# Designing a nanobody against the BACK domain of BTB/POZ domain-containing protein 17

A largely helical surface that mixes apolar and charged side chains poses a chemical problem: a binder must exclude water from the former without leaving the latter buried and unpaired. The BACK domain of human BTB/POZ domain-containing protein 17 presented such a surface to a nanobody (VHH). All structures and effects on binding described here were inferred by computation, and none was observed experimentally.

Target sequence: AVGWYHYAVGTGDEALRESCLQFLAWNLSAVAASTEWGAVSPELLWQLLQRSDLVLQDELELFHALEAWLGRARPPPAVAERALRAIRYPMIPPAQLFQLQ

Starting nanobody sequence: EVQLVESGGGLVQPGGSLRLSCAASGFTFSIDLMGWFRQAPGQEREFVALIISDGSFADYSDSARGRFTISRDNAKNTVYLQMNSLKPEDTGVYFCAALALRDSGRRRLSAYWGQGTQVTVSS

Predicted starting complex, target first:
Amino acid sequence: AVGWYHYAVGTGDEALRESCLQFLAWNLSAVAASTEWGAVSPELLWQLLQRSDLVLQDELELFHALEAWLGRARPPPAVAERALRAIRYPMIPPAQLFQLQ
Amino acid sequence: EVQLVESGGGLVQPGGSLRLSCAASGFTFSIDLMGWFRQAPGQEREFVALIISDGSFADYSDSARGRFTISRDNAKNTVYLQMNSLKPEDTGVYFCAALALRDSGRRRLSAYWGQGTQVTVSS
Repeated sequence: AVGWYHYAVGTGDEALRESCLQFLAWNLSAVAASTEWGAVSPELLWQLLQRSDLVLQDELELFHALEAWLGRARPPPAVAERALRAIRYPMIPPAQLFQLQ
Repeated sequence: EVQLVESGGGLVQPGGSLRLSCAASGFTFSIDLMGWFRQAPGQEREFVALIISDGSFADYSDSARGRFTISRDNAKNTVYLQMNSLKPEDTGVYFCAALALRDSGRRRLSAYWGQGTQVTVSS
């Protein structure tokens, strides 16, 4: 679906673009674990993060997905820092954030 | 090299105040979070306070809320902990912590820790 999203943006196919976004939002855990995750553009990531229908267990899962994206996609530092600002830190226990265990 | 250097610890009477500082240096990326943890002898390191990079959110442990204030000077990459109404149970080593992207090898969010500064509250 990541490839199909980028195809839809390039051709201006709005119906396909939205279908891809919905699939990605509803299957985020599986997609983030897949080899496709590194191909996600920053623009696609921003679109996903704005959605109200993201299927996640908790904010820690989003934190780990973003960390994986940073390692695989290796965006420029400014883009990486912008992506990290999407994390809702108040929803994650401090010990987990600072990686005590 | 990445460093977190704490200062401001010391001996104080119950009811007194101390201001801790933590200066961060050597980070390639901006620091997402900074905070304070403390450890009394024989105890696990426990959360005290944290603040996010833009200062928009700060959080405190139950024991710190209302008595301690965390603040941040991003121009100096320094975080402060103002500790008021200190009690003997506040005694321990206070560690500065930071969550930031690691610059080397695998790019990931990593926790960084200072060496600690001793705070002792006793009569």

Residues were numbered sequentially along each chain, without an antibody numbering scheme. Each trial was made from, and compared with, the best design so far, termed the parent. The starting nanobody could not be placed on the target with confidence.

## Trial 1

The mutations L to Y at position 33, F to M at position 57 and S to A at position 110 left the design ranking as poorly as the parent. Although they altered all three binding loops (CDR1, CDR2 and CDR3), no reliable binding mode emerged, and they were discarded.

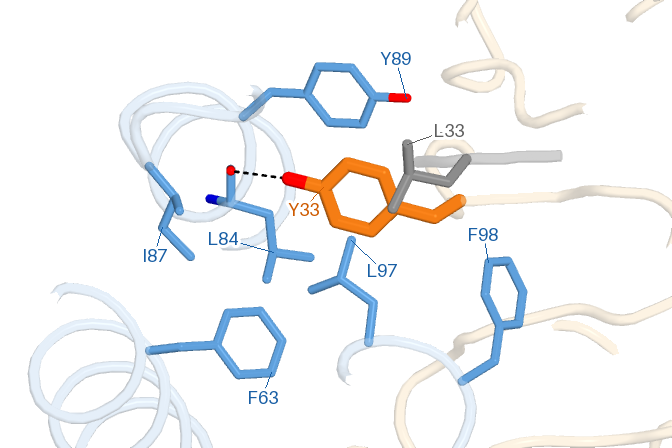
L to Y at position 33, with the old side chain in gray, the new one in orange and target residues including F63, Y89 and F98 in blue. These views use one predicted model apiece and draw its polar contacts as dashes; some don't hold up in repeat predictions, and the text doesn't count them.

## Trial 2

Changing S to K at position 30 made no difference to the ranking. A long, positively charged side chain replaced a small hydroxyl-bearing one in CDR1, but the nanobody's placement remained uncertain, and the serine was kept.

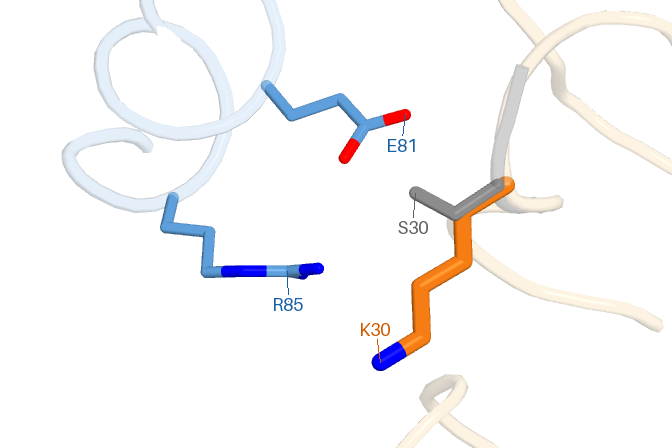
S to K at position 30, with target E81 and R85.

## Trial 3

The mutation L to F at position 101 was neither favored nor disfavored by the calculation. An aromatic ring offered CDR3 more apolar surface, yet produced no dependable interface. The parent was retained.

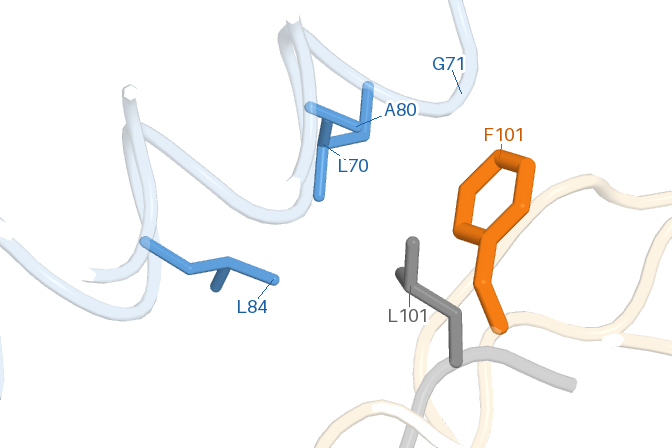
L to F at position 101, with target L70, G71, A80 and L84.

## Trial 4

Combining F to S at position 29 with L to I at position 101 gave an equally poor predicted binder. CDR1 lost an aromatic ring, and the branch of a CDR3 side chain moved closer to the backbone. There were still no trustworthy contacts to interpret, and neither mutation was kept.

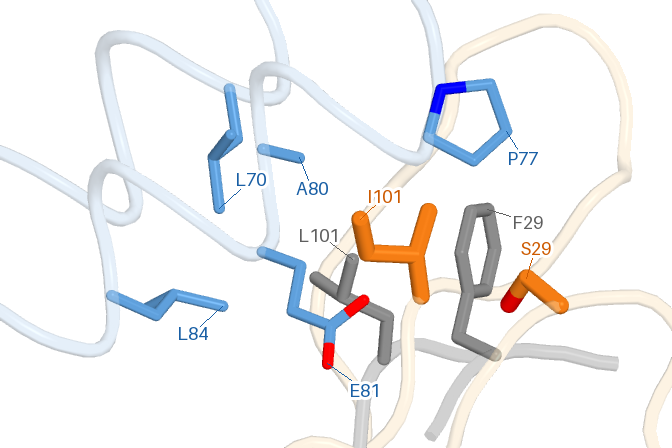
F to S at position 29 and L to I at position 101, with target L70, P77, A80, E81 and L84.

## Trial 5

With S to H at position 30 and R to K at position 108, the design again ranked level with the parent. Adding an imidazole to CDR1 while exchanging one cation for another in CDR3 left the binding mode unresolved, so the starting sequence remained the parent.

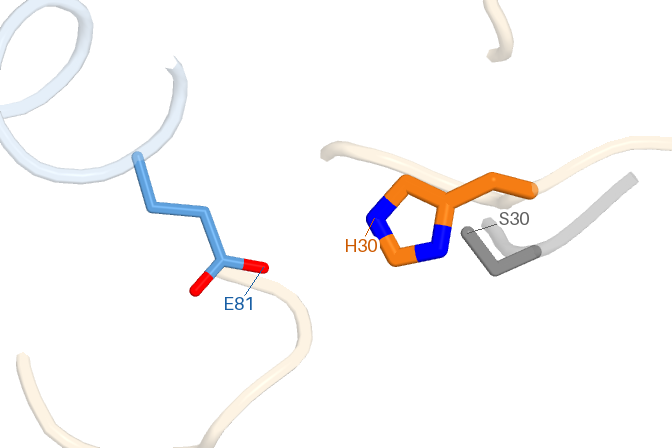
S to H at position 30 near target E81, with the old binder superimposed on the new pose.

## Trial 6

The mutations D to I at position 32 and A to P at position 111 were predicted to be advantageous. A credible pose appeared, in which I32 of CDR1 lay against target E81 and L84, and P111 of CDR3 rested on target F98.

In this arrangement, an aspartate at position 32 would have faced a like charge and an apolar side chain, whereas isoleucine could pack against both the leucine and the glutamate's methylene groups. Proline may also have stiffened CDR3. Their contributions were not separated, and both were carried forward.

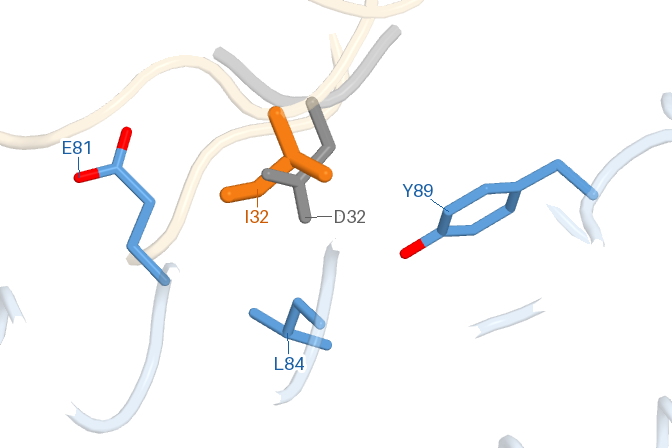
D to I at position 32, with target E81, L84 and Y89.

## Trial 7

Introducing I to Y at position 32 and A to I at position 97 produced a far poorer predicted binder. In the parent, binder I32 contacted target E81 and L84, while binder A97, at the base of CDR3, met target F98. The variant could no longer be positioned reliably. Both replacements were larger, which suggested crowding at one or both sites, and the parent was kept.

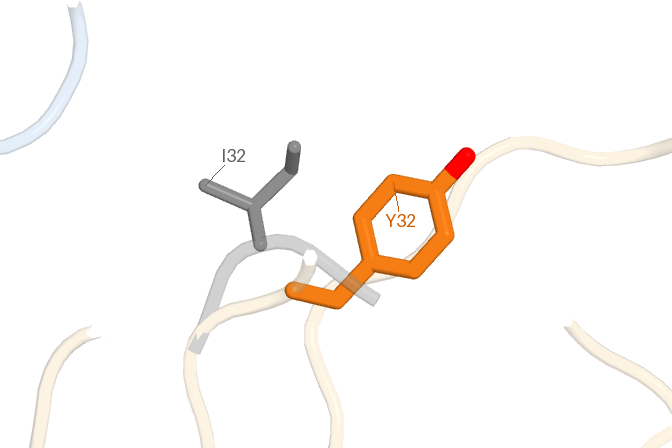
I to Y at position 32, with the old binder superimposed on the new pose and no target residue near enough to draw.

## Trial 8

The pair G to P at position 105 and P to G at position 111 was predicted to be tolerated, with little change in rank. The backbone hydrogen bond from binder G105 to target R74 gave way to a marginal contact, and G111 only grazed target F98, Q99 and L100, where proline had sat against F98.

The pose also shifted. Binder S30 traded its hydrogen bond to target E81 for contact with P77, and binder F47 moved from target P94 to P90. Binder L50 reached target Y89, while binder F37 left target L100. These gains and losses may have balanced, and the parent stayed unchanged.

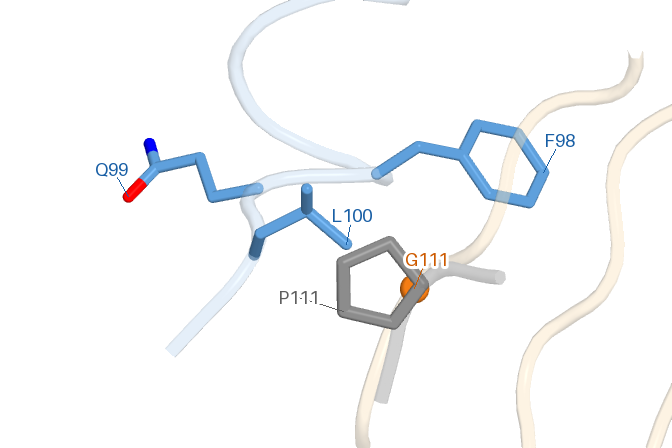
P to G at position 111, with target F98, Q99 and L100.

## Trial 9

The design carrying S to N at position 30 and I to Y at position 32 was expected to be a weaker binder. The parent's S30 had hydrogen-bonded to target E81, and its I32 had lain against E81 and L84, but the variant had no dependable pose and was dropped. Tyrosine at position 32 had now twice accompanied this loss, suggesting that its ring fitted poorly, although it was never tested alone.

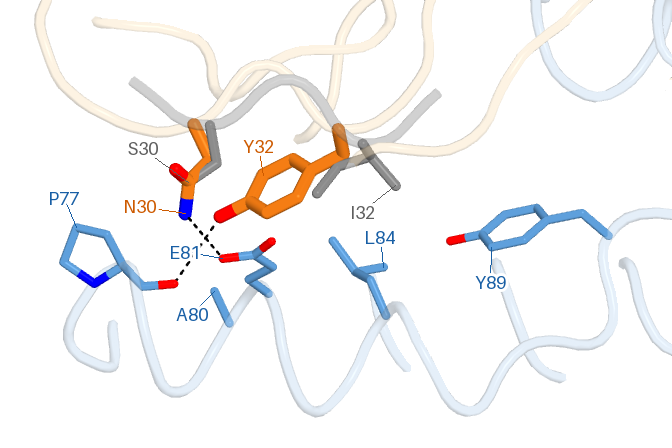
S to N at position 30 and I to Y at position 32, with target P77, A80, E81, L84 and Y89.

## Trial 10

The single mutation F to I at position 57 was favored by the calculation. This CDR2 position contacted target P90 both before and after the change. Elsewhere, binder F29 gained contact with target P77, and binder L101 with target L84. The smaller aliphatic side chain plausibly preserved apolar packing against the proline ring while letting the other loops settle closer. This design became the parent.

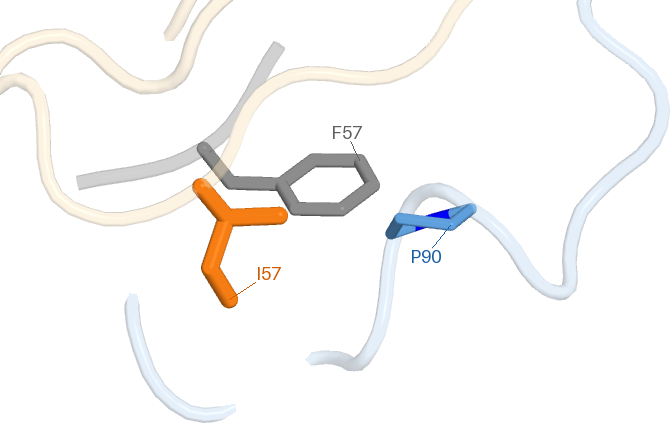
F to I at position 57, with target P90.

## Trial 11

Mutating R to I at position 102 and G to S at position 105 left the rank essentially unchanged. Neither residue at position 102 engaged the target consistently, while S105 formed a backbone hydrogen bond to target R74, which glycine had only brushed.

Binder L33, R45 and L99 gained contacts with target L97, L100 and F63, respectively, whereas binder F29, I32 and L99 lost those with target P77, Y89 and F98. Packing thus appeared to be redistributed without net benefit, and the mutations were not adopted.

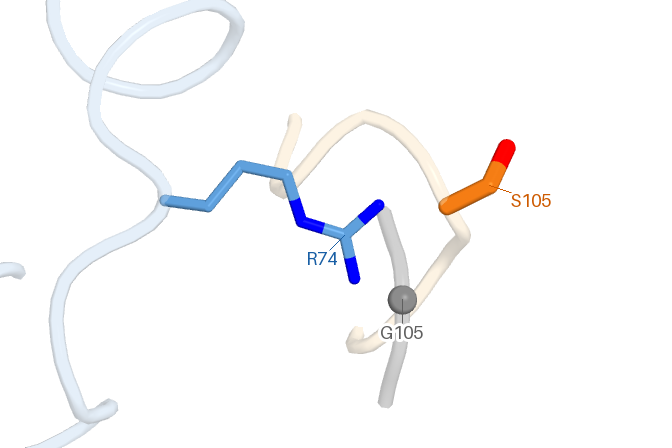
G to S at position 105, with target R74.

## Trial 12

Together, L to A at position 33, L to I at position 101 and R to G at position 107 were predicted to be severely damaging. Binder L33 had nestled against target Y89 and F98, binder L101 against L84, and binder R107 against L70 and R74. No credible pose survived. Shortening L33 may have left a cavity beside the target's aromatic rings, but this effect could not be separated from the CDR3 mutations. The parent was retained.

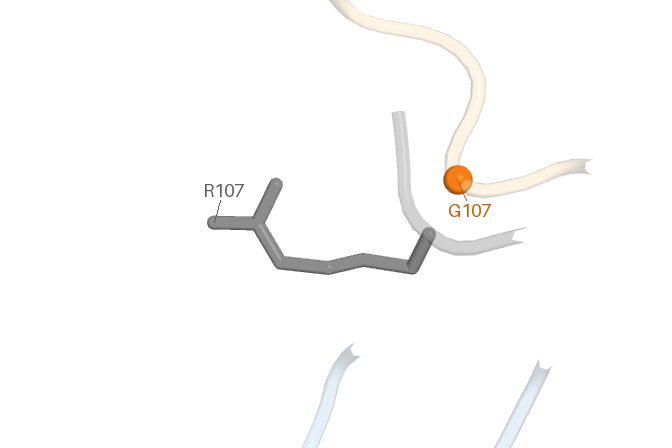
R to G at position 107, with the old binder superimposed on the new pose and no target residue near enough to draw.

## Trial 13

A variant with L to I at position 101, G to S at position 105 and R to G at position 107 ranked lower than the parent. Binder I101 reached target A80 as well as L84, but position 105 lost its faint contact with target R74. Binder G107 only skimmed target L70, where arginine had lain along L70 and R74.

Binder R106 gained a main-chain hydrogen bond with target G71, and binder P111 moved from target Q99 to L100. Binder F29 and F37 lost contact with target P77 and L100, respectively. The lost packing may have outweighed the gains, and the variant was set aside.

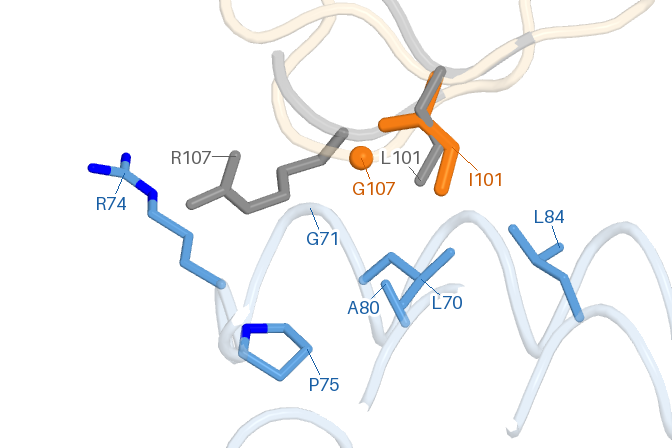
L to I at position 101 and R to G at position 107, with target residues including L70, R74, A80 and L84.

## Trial 14

On its own, L to I at position 101 was disfavored by the calculation. Isoleucine again added target A80 to the existing L84 contact, and binder D103 gained a salt bridge with target R74. Binder R107 met target P75, but also brought its positive charge close to R74. That repulsion may have contributed, although the contacts did not clearly explain the result. The parent kept its leucine.

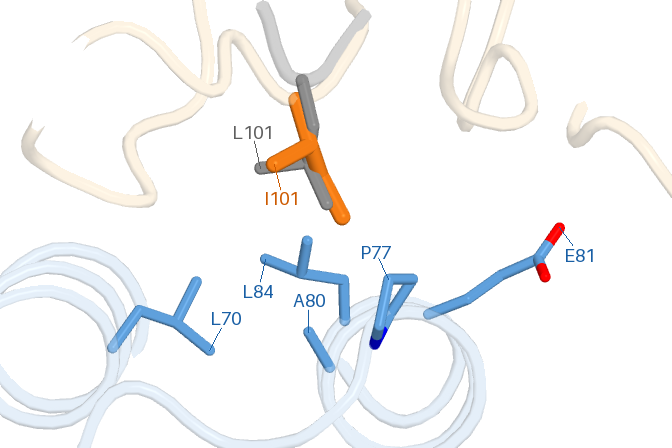
L to I at position 101, with target L70, P77, A80, E81 and L84.

## Trial 15

The combination of L to I at position 101, R to G at position 107 and P to R at position 111 gave a better predicted binder. Where leucine had met only target L84, I101 lay against P77, A80, E81 and L84. Position 107 exchanged its packing against target L70 and R74 for a hydrogen bond between its backbone and that of P75. Binder R111 kept proline's contact with target Q99 and added packing against F98, a salt bridge with E67 and a hydrogen bond to the backbone of L97.

Elsewhere, binder F29 gained target A78 and E81, and binder L50 gained P94, while binder I32 and D59 lost target E81 and P90, respectively.

The mutations at positions 101 and 107 had earlier appeared in lower-ranking designs, so their value seemed to depend on context. Arginine at position 111 may have anchored CDR3 in an arrangement that suited them, but no variant isolated it. All three were carried forward.

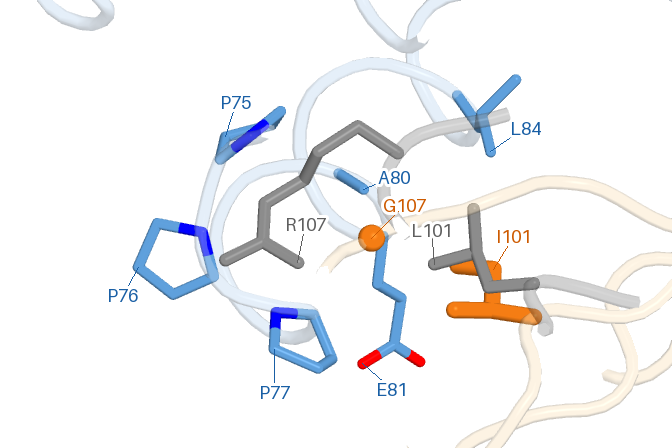
L to I at position 101 and R to G at position 107, with target residues including P75, P77, E81 and L84 and the old binder superimposed on the new pose.

## Trial 16

After the mutation L to D at position 99, the nanobody was expected to be a much weaker binder. This CDR3 leucine had lain against target F63 and F98, and with aspartate no reliable placement remained. The likely cause was the loss of apolar packing, compounded by the cost of stripping water from a carboxylate beside aromatic rings. The leucine was retained.

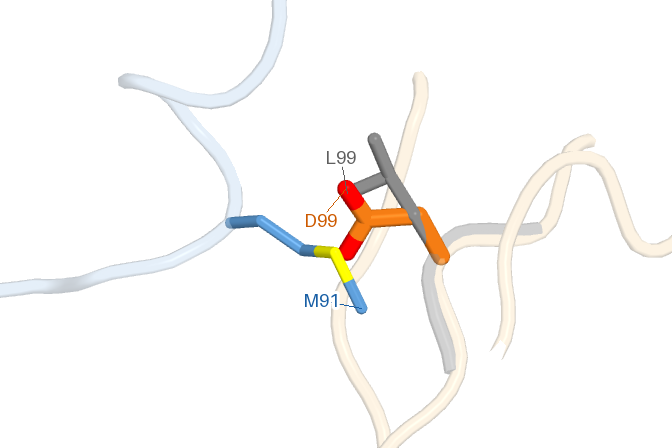
L to D at position 99 near target M91, with the old binder superimposed on the new pose.

## The resulting design and the preferences of the site

The best design was that of trial 15, which ranked far higher than the start, although its interface was predicted with only moderate confidence. It carried D to I at position 32, F to I at position 57, L to I at position 101, R to G at position 107 and, by way of proline, A to R at position 111.

Final nanobody sequence: EVQLVESGGGLVQPGGSLRLSCAASGFTFSIILMGWFRQAPGQEREFVALIISDGSIADYSDSARGRFTISRDNAKNTVYLQMNSLKPEDTGVYFCAALAIRDSGRGRLSRYWGQGTQVTVSS

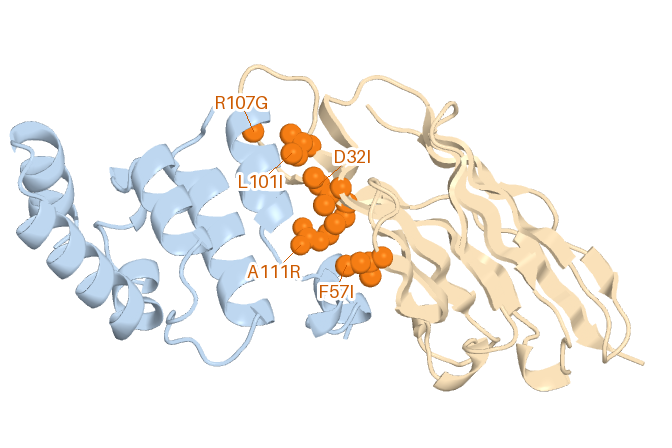
The final complex, with the target in pale blue, the binder in pale orange and the side chains that differ from the start as orange spheres.

The predictions favored a binder that covered the target's apolar residues with aliphatic side chains of moderate size. Binder I32, L33, L99, I101 and L109 together covered target F63, L84, Y89 and F98, with the small binder A97 also against F98. At binder position 57, facing target P90, isoleucine was preferred to phenylalanine. Framework residues F37, F47 and W113 extended this surface across target P94, F98 and L100, although they were never varied.

The favored polar groups had specific partners: binder S30 bonded to target E81 and R85, binder S53 to R85, and binder R111 to E67. Isoleucine at position 101 and glycine at position 107 were favored only together with R111, whereas positions 102 and 105 appeared more permissive. The calculations argued most clearly against a negative charge at binder position 99. Less directly, because these residues were tested in combinations, they argued against aspartate or tyrosine at position 32, added bulk at position 97 and truncation at position 33.